The target is the vertebrate Rho-related GTP-binding protein Rho6, a member of the Rho family of small G proteins.

Target sequence: MKERRAPQPVVARCKLVLVGDVQCGKTAMLQVLAKDCYPETYVPTVFENYTACLETEEQRVELSLWDTSGSPYYDNVRPLCYSDSDAVLLCFDISRPETVDSALKKWRTEILDYCPSTRVLLIGCKTDLRTDLSTLMELSHQKQAPISYEQGCAIAKQLGAEIYLEGSAFTSEKSIHSIFRTASMVCLNKPSPMPPKSPVRSLSKRLLHLPSRSELISSTFKKEKAKSCSIM

The starting design is an 84-residue minibinder with three helices: SRRERRERRQRFLLKLLRALARIFFIIANPDEYKRKYGRSEIRREIKELYRLVKDFSRIFGRRASRQLKKVFRPFIKGIKALLR

Predicted structure:
């Protein structure tokens, strides 16, 4: 590793779309990677793009991170975000087992319907709550427990996800950076997927006309910070 | 350049998604929005959405525009209610 010193690292680009139930921790993770400095009007912003630059062991990666609303009210428009995505990060809250049910039912179905050939990574959010007394007491009253790491891995296998990752935006900025660094490496080291069936692929491709993964051009990017931080 | 074109298209898609989300919020909470901003602001939001839908057709072509209209169709009733 030490002999791969690159004064001009190759920059790759990766589009990641985050989905999951409302308040599962998606936006908080993105805010760790980029500062939220964008002023908003009265109407809440529910869709946002963040840009972050990360270094993997081999290269610098520019991430285009699409935050989406998990509210069912936006089910008809959320799929516009999936176009030309390199992966979908399916997020759930380890302190709320019902978000796992949503992942296995609602989110898996939506991903298969709109981007069936796109890789899925399962992300467990709010891992700090595994040791939070009030969370443990509330779950215990419902005869439940926070989702364990091993349970997260099992859910990922059941979903057909590439990998299970977890972290806490509240207590471990390092865990969040590790999640997105790992996600970048998984996405950039995979072979190109086969094109999907015409109707789904046609809608996604024609609707957005976004460049393919092979058109990613490496160059040095400034770190994105406050400029890309918007609350949707 | 290809990079600039991709970035421009992504920014446009974000504007469109935000405009859609604003209209959906207003449809779900019409009295709250009208109380704070009034009817002229609602009309301006609808006008902005319509402009973005027209620009989408120009940028992405007729086929993509037909697919966008399918997404938009279920909300037409709610938009008409906002204007009454």

The site centers on a hydrophobic patch formed by target F47 and W66, on strands, and V77, L80 and C81, on a helix. Beside it lie target loops bearing Y42, V43, P44 and V46, and Y73 and Y74. Charged R13, K15 and E48 mark the rim, and a further helix supplies L207 and L208. The binder lays its first helix across the patch and reaches target Y42 with the following loop.

All structures and outcomes here are a model's predictions, and none comes from an experiment. Each mutant is built on the best design so far, called the template, and compared with it. Swaps always refer to binder residues.

## Mutant 1: L68S

L68S ranks lower than the starting design. The leucine, in the binder's third helix, only grazes target L207, and with serine the model cannot place the binder confidently. So light a contact hardly explains the loss; the leucine may also support the binder's own fold. The template keeps L68.

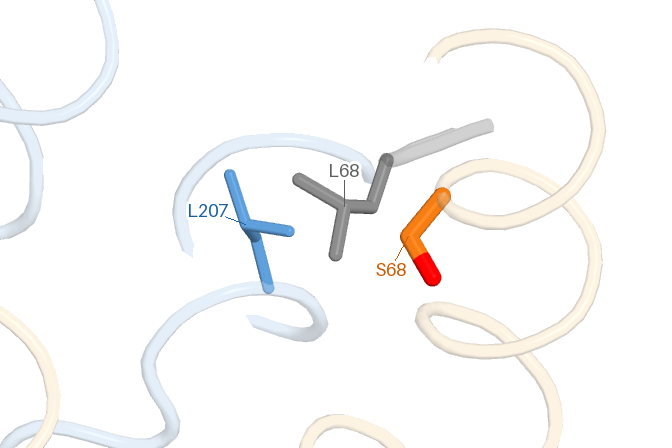
L68S near target L207, with the mutant laid onto the earlier pose, the old side chain in gray, the new one in orange and target residues in blue. Each close-up shows one of several predicted models, with close polar atoms joined by dashes; the text goes by what most predictions agree on, which may be fewer bonds.

## Mutant 2: L14G+R18K+L20I

Predicted binding is stronger with L14G+R18K+L20I, all in the first helix. Binder L14 lay against target E48, N49 and W66, whereas glycine only brushes the last two. Lysine at 18 keeps the salt bridge to target E48 and now rests against that residue instead of T45. Isoleucine at 20 covers target V77 as leucine did.

The binder shifts, bringing its F24, A28 and A64 against target P211, K225 and V200, respectively. Less bulk beside the strands may let the helix settle differently, but no swap can be credited alone. This mutant becomes the template.

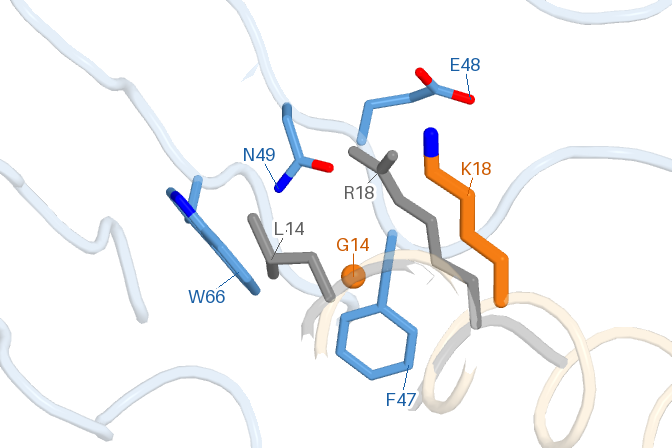
R18K and L14G with target F47, E48, N49 and W66, the old binder laid onto the new pose.

## Mutant 3: A28K

A28K comes out ahead in the prediction and is carried forward. Near the end of the first helix, alanine touched target Y73 and K225; lysine keeps only Y73. Its flexible chain can lie along an aromatic ring while leaving the charge in water.

The gain may also come from the changed pose. Binder Q10 forms a hydrogen bond to target S83, and binder V71 and F75 reach target N76 and Y73, while contacts with target V200, L203 and P211 disappear.

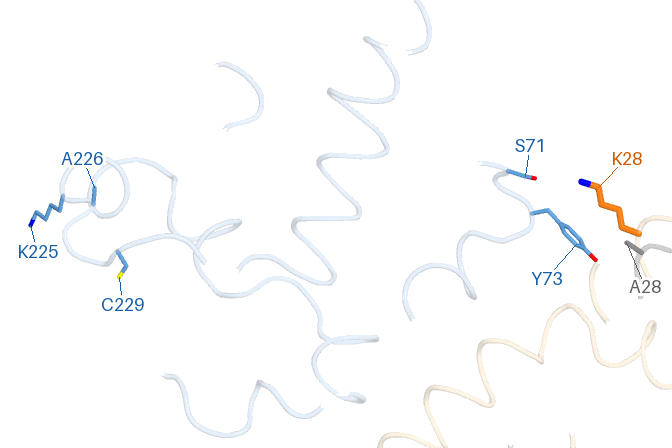
A28K with target S71, Y73, K225, A226 and C229.

## Mutant 4: R84Q

R84Q leaves the ranking about where it was. Neither side chain makes a lasting target contact from the binder's last position, so this charge appears to matter little. The template is unchanged.

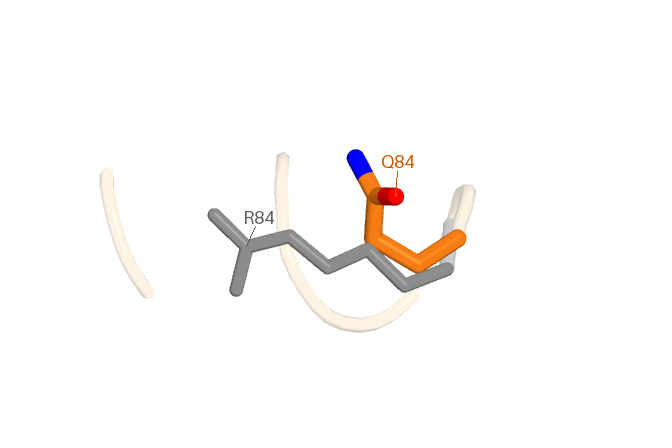
R84Q, with no target residue near enough to be drawn.

## Mutant 5: L17M+F24L+K28F

Together, L17M+F24L+K28F are expected to hurt, and none is kept. Methionine at 17 still meets target F47, V77, L80 and C81 but loses W66. Binder F24 lay against target Y73 and V77, with a backbone hydrogen bond to Y73; leucine touches only Y74. Phenylalanine at 28 contacts both tyrosines.

As the pose moves, binder F75 leaves target Y73 and binder Q10 loses its bond to target S83. A poorer fit around Y73 is a plausible cause, though the swaps cannot be separated.

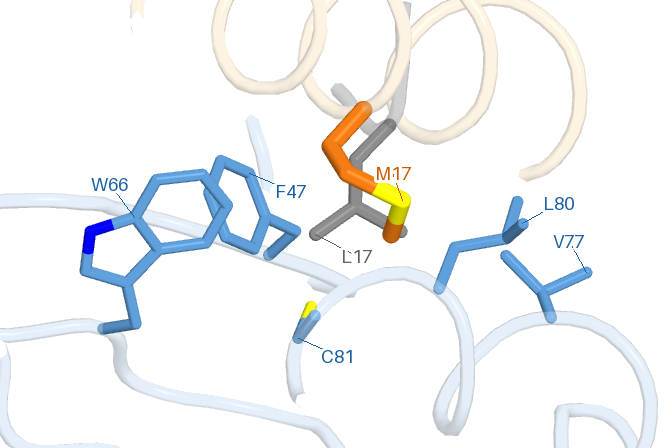
L17M with target F47, W66, V77, L80 and C81.

## Mutant 6: A21G

A21G ranks higher and becomes the template. Alanine, midway along the first helix, pressed on target V46 and F47, while glycine just skims those residues and Y74. The binder shifts, losing its R6 contact with target D84 and its K18 hydrogen bond to target N49.

Glycine usually destabilizes a helix, and the contacts show no obvious compensation. One inference is that space here is tight, and removing even a methyl group lets the helix sit more comfortably.

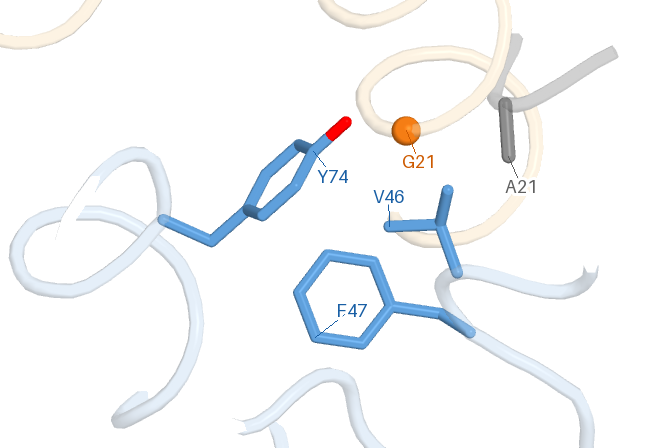
A21G with target V46, F47 and Y74.

## Mutant 7: Y33R+L68N+F75K

Y33R+L68N+F75K falls far behind in the prediction. Binder Y33, in the loop, lay against target Y42 and V43, and arginine finds no stable partner. Asparagine at 68 gives up the leucine's light touch on target L80 and L207. Lysine at 75 leaves target Y73 for P211 and S212, hydrogen bonding to the P211 backbone.

New contacts in the shifted pose, including a salt bridge from binder R6 to target D86, do not make up the loss. Stripping hydrophobic surface is the likely problem, and the result echoes L68S, but the blame cannot be divided. The template stands.

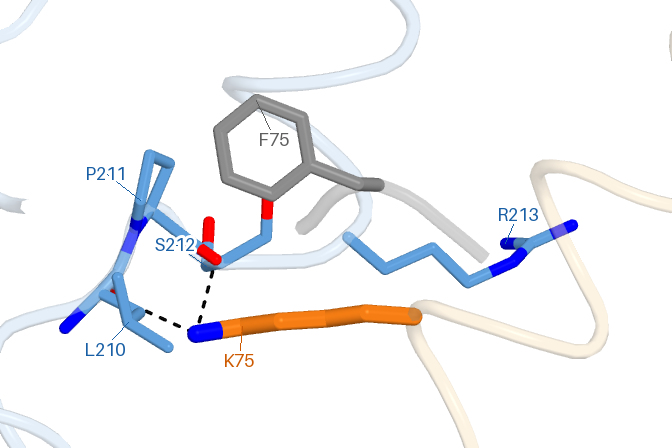
F75K with target L210, P211, S212 and R213, the old binder laid onto the new pose.

## Mutant 8: G21I+K28R+A64K

With G21I+K28R+A64K, predicted binding is much weaker. Isoleucine at 21 presses against target V46, F47 and V77. Arginine at 28 stays on target Y73, and lysine at 64, in the third helix, loses the alanine's faint contact with target L207.

Binder K18 no longer rests on target E48, nor binder F24 on target Y73. A branched side chain at 21 may wedge the helix away, which fits the preference for glycine over alanine, although the other swaps could contribute. All are dropped.

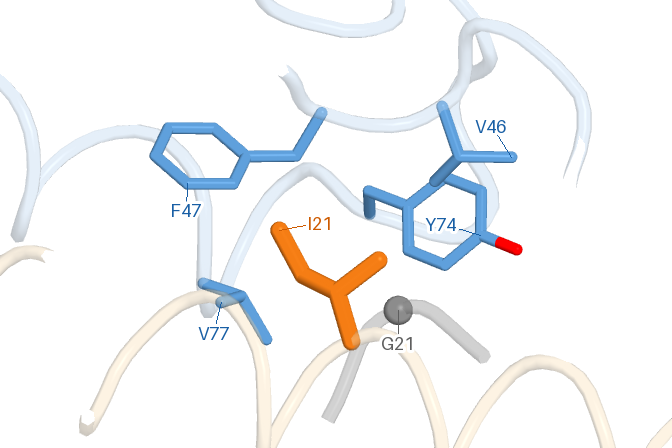
G21I with target V46, F47, Y74 and V77.

## Mutant 9: L17I+F75I+K77R

L17I+F75I+K77R ranks level with the template, which stays. Isoleucine at 17 holds target F47, L80 and C81 but misses V77. Isoleucine at 75 loses target Y73, and binder position 77 is out of steady contact with either side chain.

Binder L13 gains target W66, and binder K18 gains target F47 and N49, perhaps offsetting the losses. In this setting, the ring at 75 is dispensable.

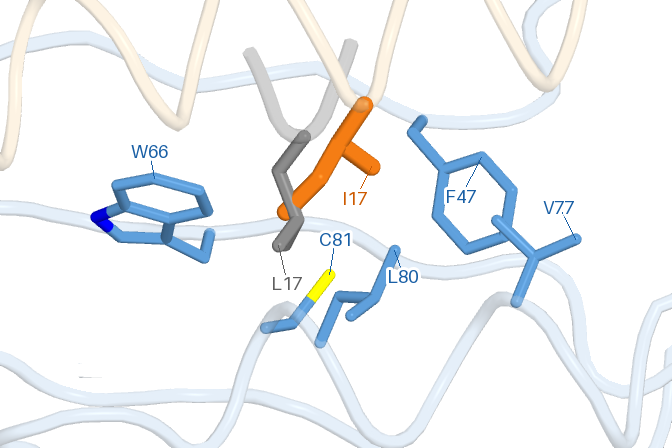
L17I with target F47, W66, V77, L80 and C81.

## Mutant 10: R5E

Reversing a charge with R5E makes no clear difference to predicted binding, and the swap is not kept. Neither residue engages the target consistently from this early part of the first helix. The pose adjusts, and binder K18 bonds to target N49, without evident benefit.

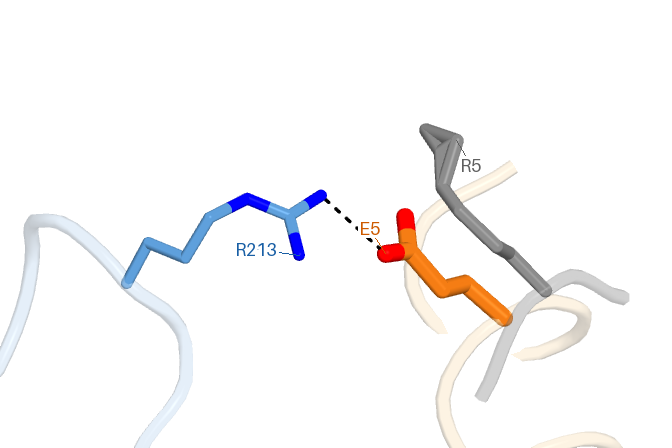
R5E with target R213.

## Mutant 11: E7Q

E7Q is neutral in the prediction. Glutamate in the first helix formed a salt bridge with target R13, which glutamine scarcely reaches, while binder K36 picks up target Y42. Ion pairs at a rim often add little because water competes for both charges. The template retains E7.

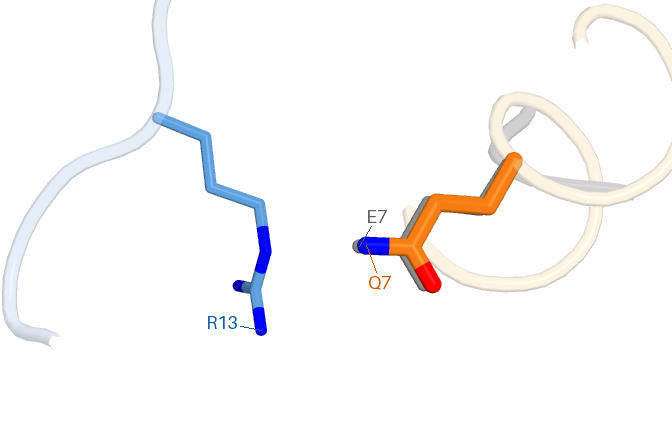
E7Q with target R13.

## Mutant 12: Q67K

The ranking holds steady with Q67K. Glutamine in the third helix rested on target L207 and T220, and lysine has no persistent contact in the shifted pose. That contact seems peripheral, and the template is unchanged.

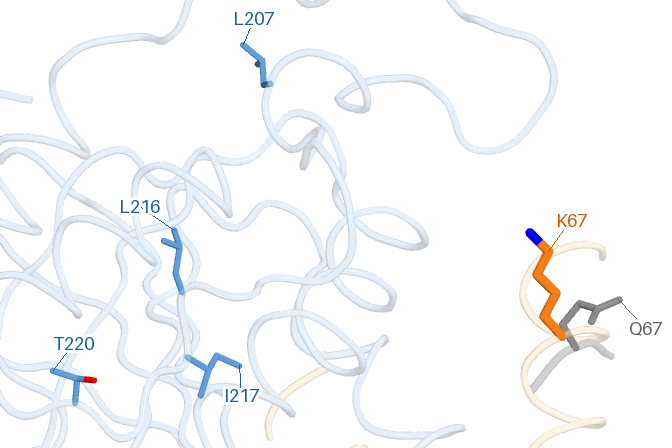
Q67K with target L207, L216, I217 and T220.

## Mutant 13: V71I

V71I is expected neither to help nor to hurt. The larger side chain, also in the third helix, keeps target N76 and extends to V77. There is apparently room for another carbon but little reward for it, so valine stays.

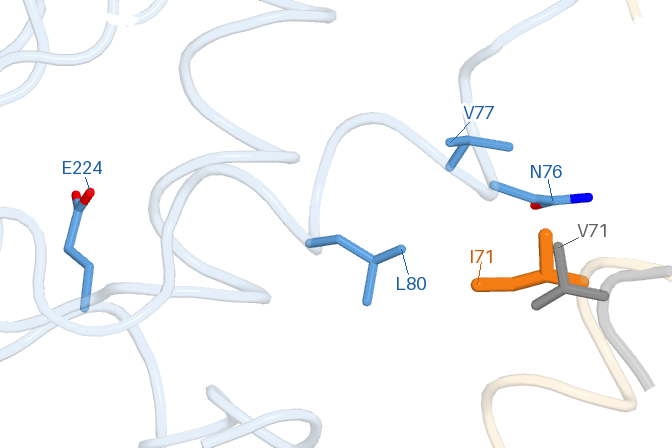
V71I with target N76, V77, L80 and E224.

## Mutant 14: Q10E+L17V+K18E

Q10E+L17V+K18E finishes about even with the template and is not adopted. Glutamate at 10 trades a hydrogen bond to target K15 for a salt bridge with R13, a hydrogen bond to S64 and contact with W66. Valine at 17 keeps target F47, L80 and C81 but loses V77. Glutamate at 18 remains against target E48 despite their like charges, and bonds to the N49 backbone.

Binder R6 also pairs with target D86, and binder L13 reaches target W66. Gains and losses may cancel, but the rim appears to accept quite different charge patterns.

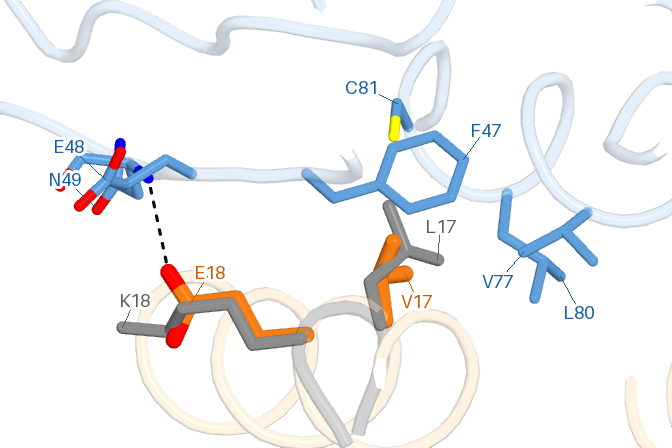
L17V and K18E with target F47, E48, N49, V77, L80 and C81.

## Mutant 15: K28Y

Predicted binding is weaker with K28Y, so lysine stays. Tyrosine still lies against target Y73, but binder F24 loses both its side-chain contact and its backbone hydrogen bond to that residue, and binder F75 loses Y73 too. A rigid ring at 28 probably displaces these neighbors, consistent with the similar losses in the mutant containing K28F.

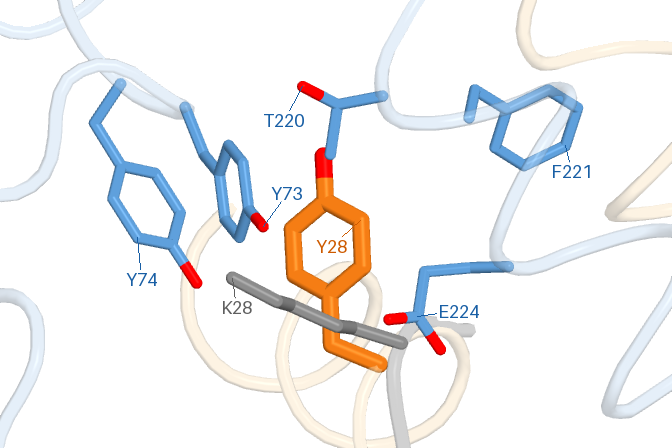
K28Y with target Y73, Y74, T220, F221 and E224, the old binder laid onto the new pose.

## The resulting design

The best design overall is mutant 6, which carries L14G+R18K+L20I+A21G+A28K. It ranks far above the start, and its interface is predicted with confidence.

Final sequence: SRRERRERRQRFLGKLLKAIGRIFFIIKNPDEYKRKYGRSEIRREIKELYRLVKDFSRIFGRRASRQLKKVFRPFIKGIKALLR

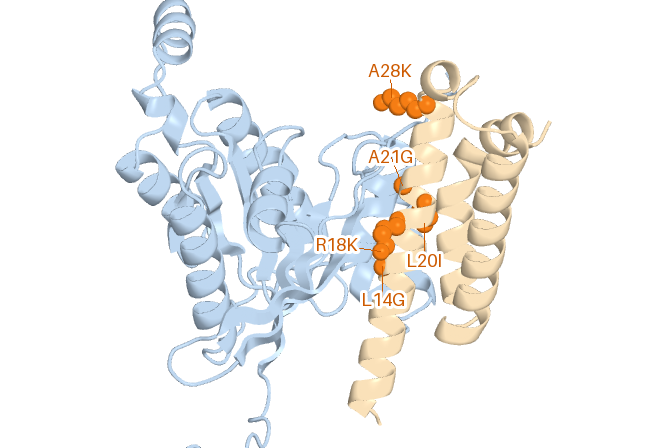
The whole final complex, with the target in pale blue, the binder in pale orange and side chains that differ from the start as orange spheres.

## What the predictions favor

The predictions favor a first helix that lies close against the hydrophobic patch. Binder position 17 suits an aliphatic side chain facing target F47, L80 and C81: leucine also reaches V77, and isoleucine and valine are tolerated alongside other swaps. Binder I20 covers target V77. Glycine is preferred at 21, opposite target V46 and F47, and bulk there is best avoided. Glycine also serves at 14, though it is never tested alone.

Around target Y73, the favored arrangement is phenylalanine at binder 24 and lysine at 28, where aromatic rings fare poorly. Binder F25, Y33 and Y37 cover the target's Y42 to P44 loop and are worth retaining, although only Y33 is varied, and only in combination. Binder 68 should remain leucine rather than turn polar, despite its slight target contact.

Charge changes at binder 5, 7, 67 and 84 barely move the ranking, and extra rim salt bridges bring no clear predicted gain. The modelled interface depends more on a close helix fit and on keeping binder F24 against target Y73.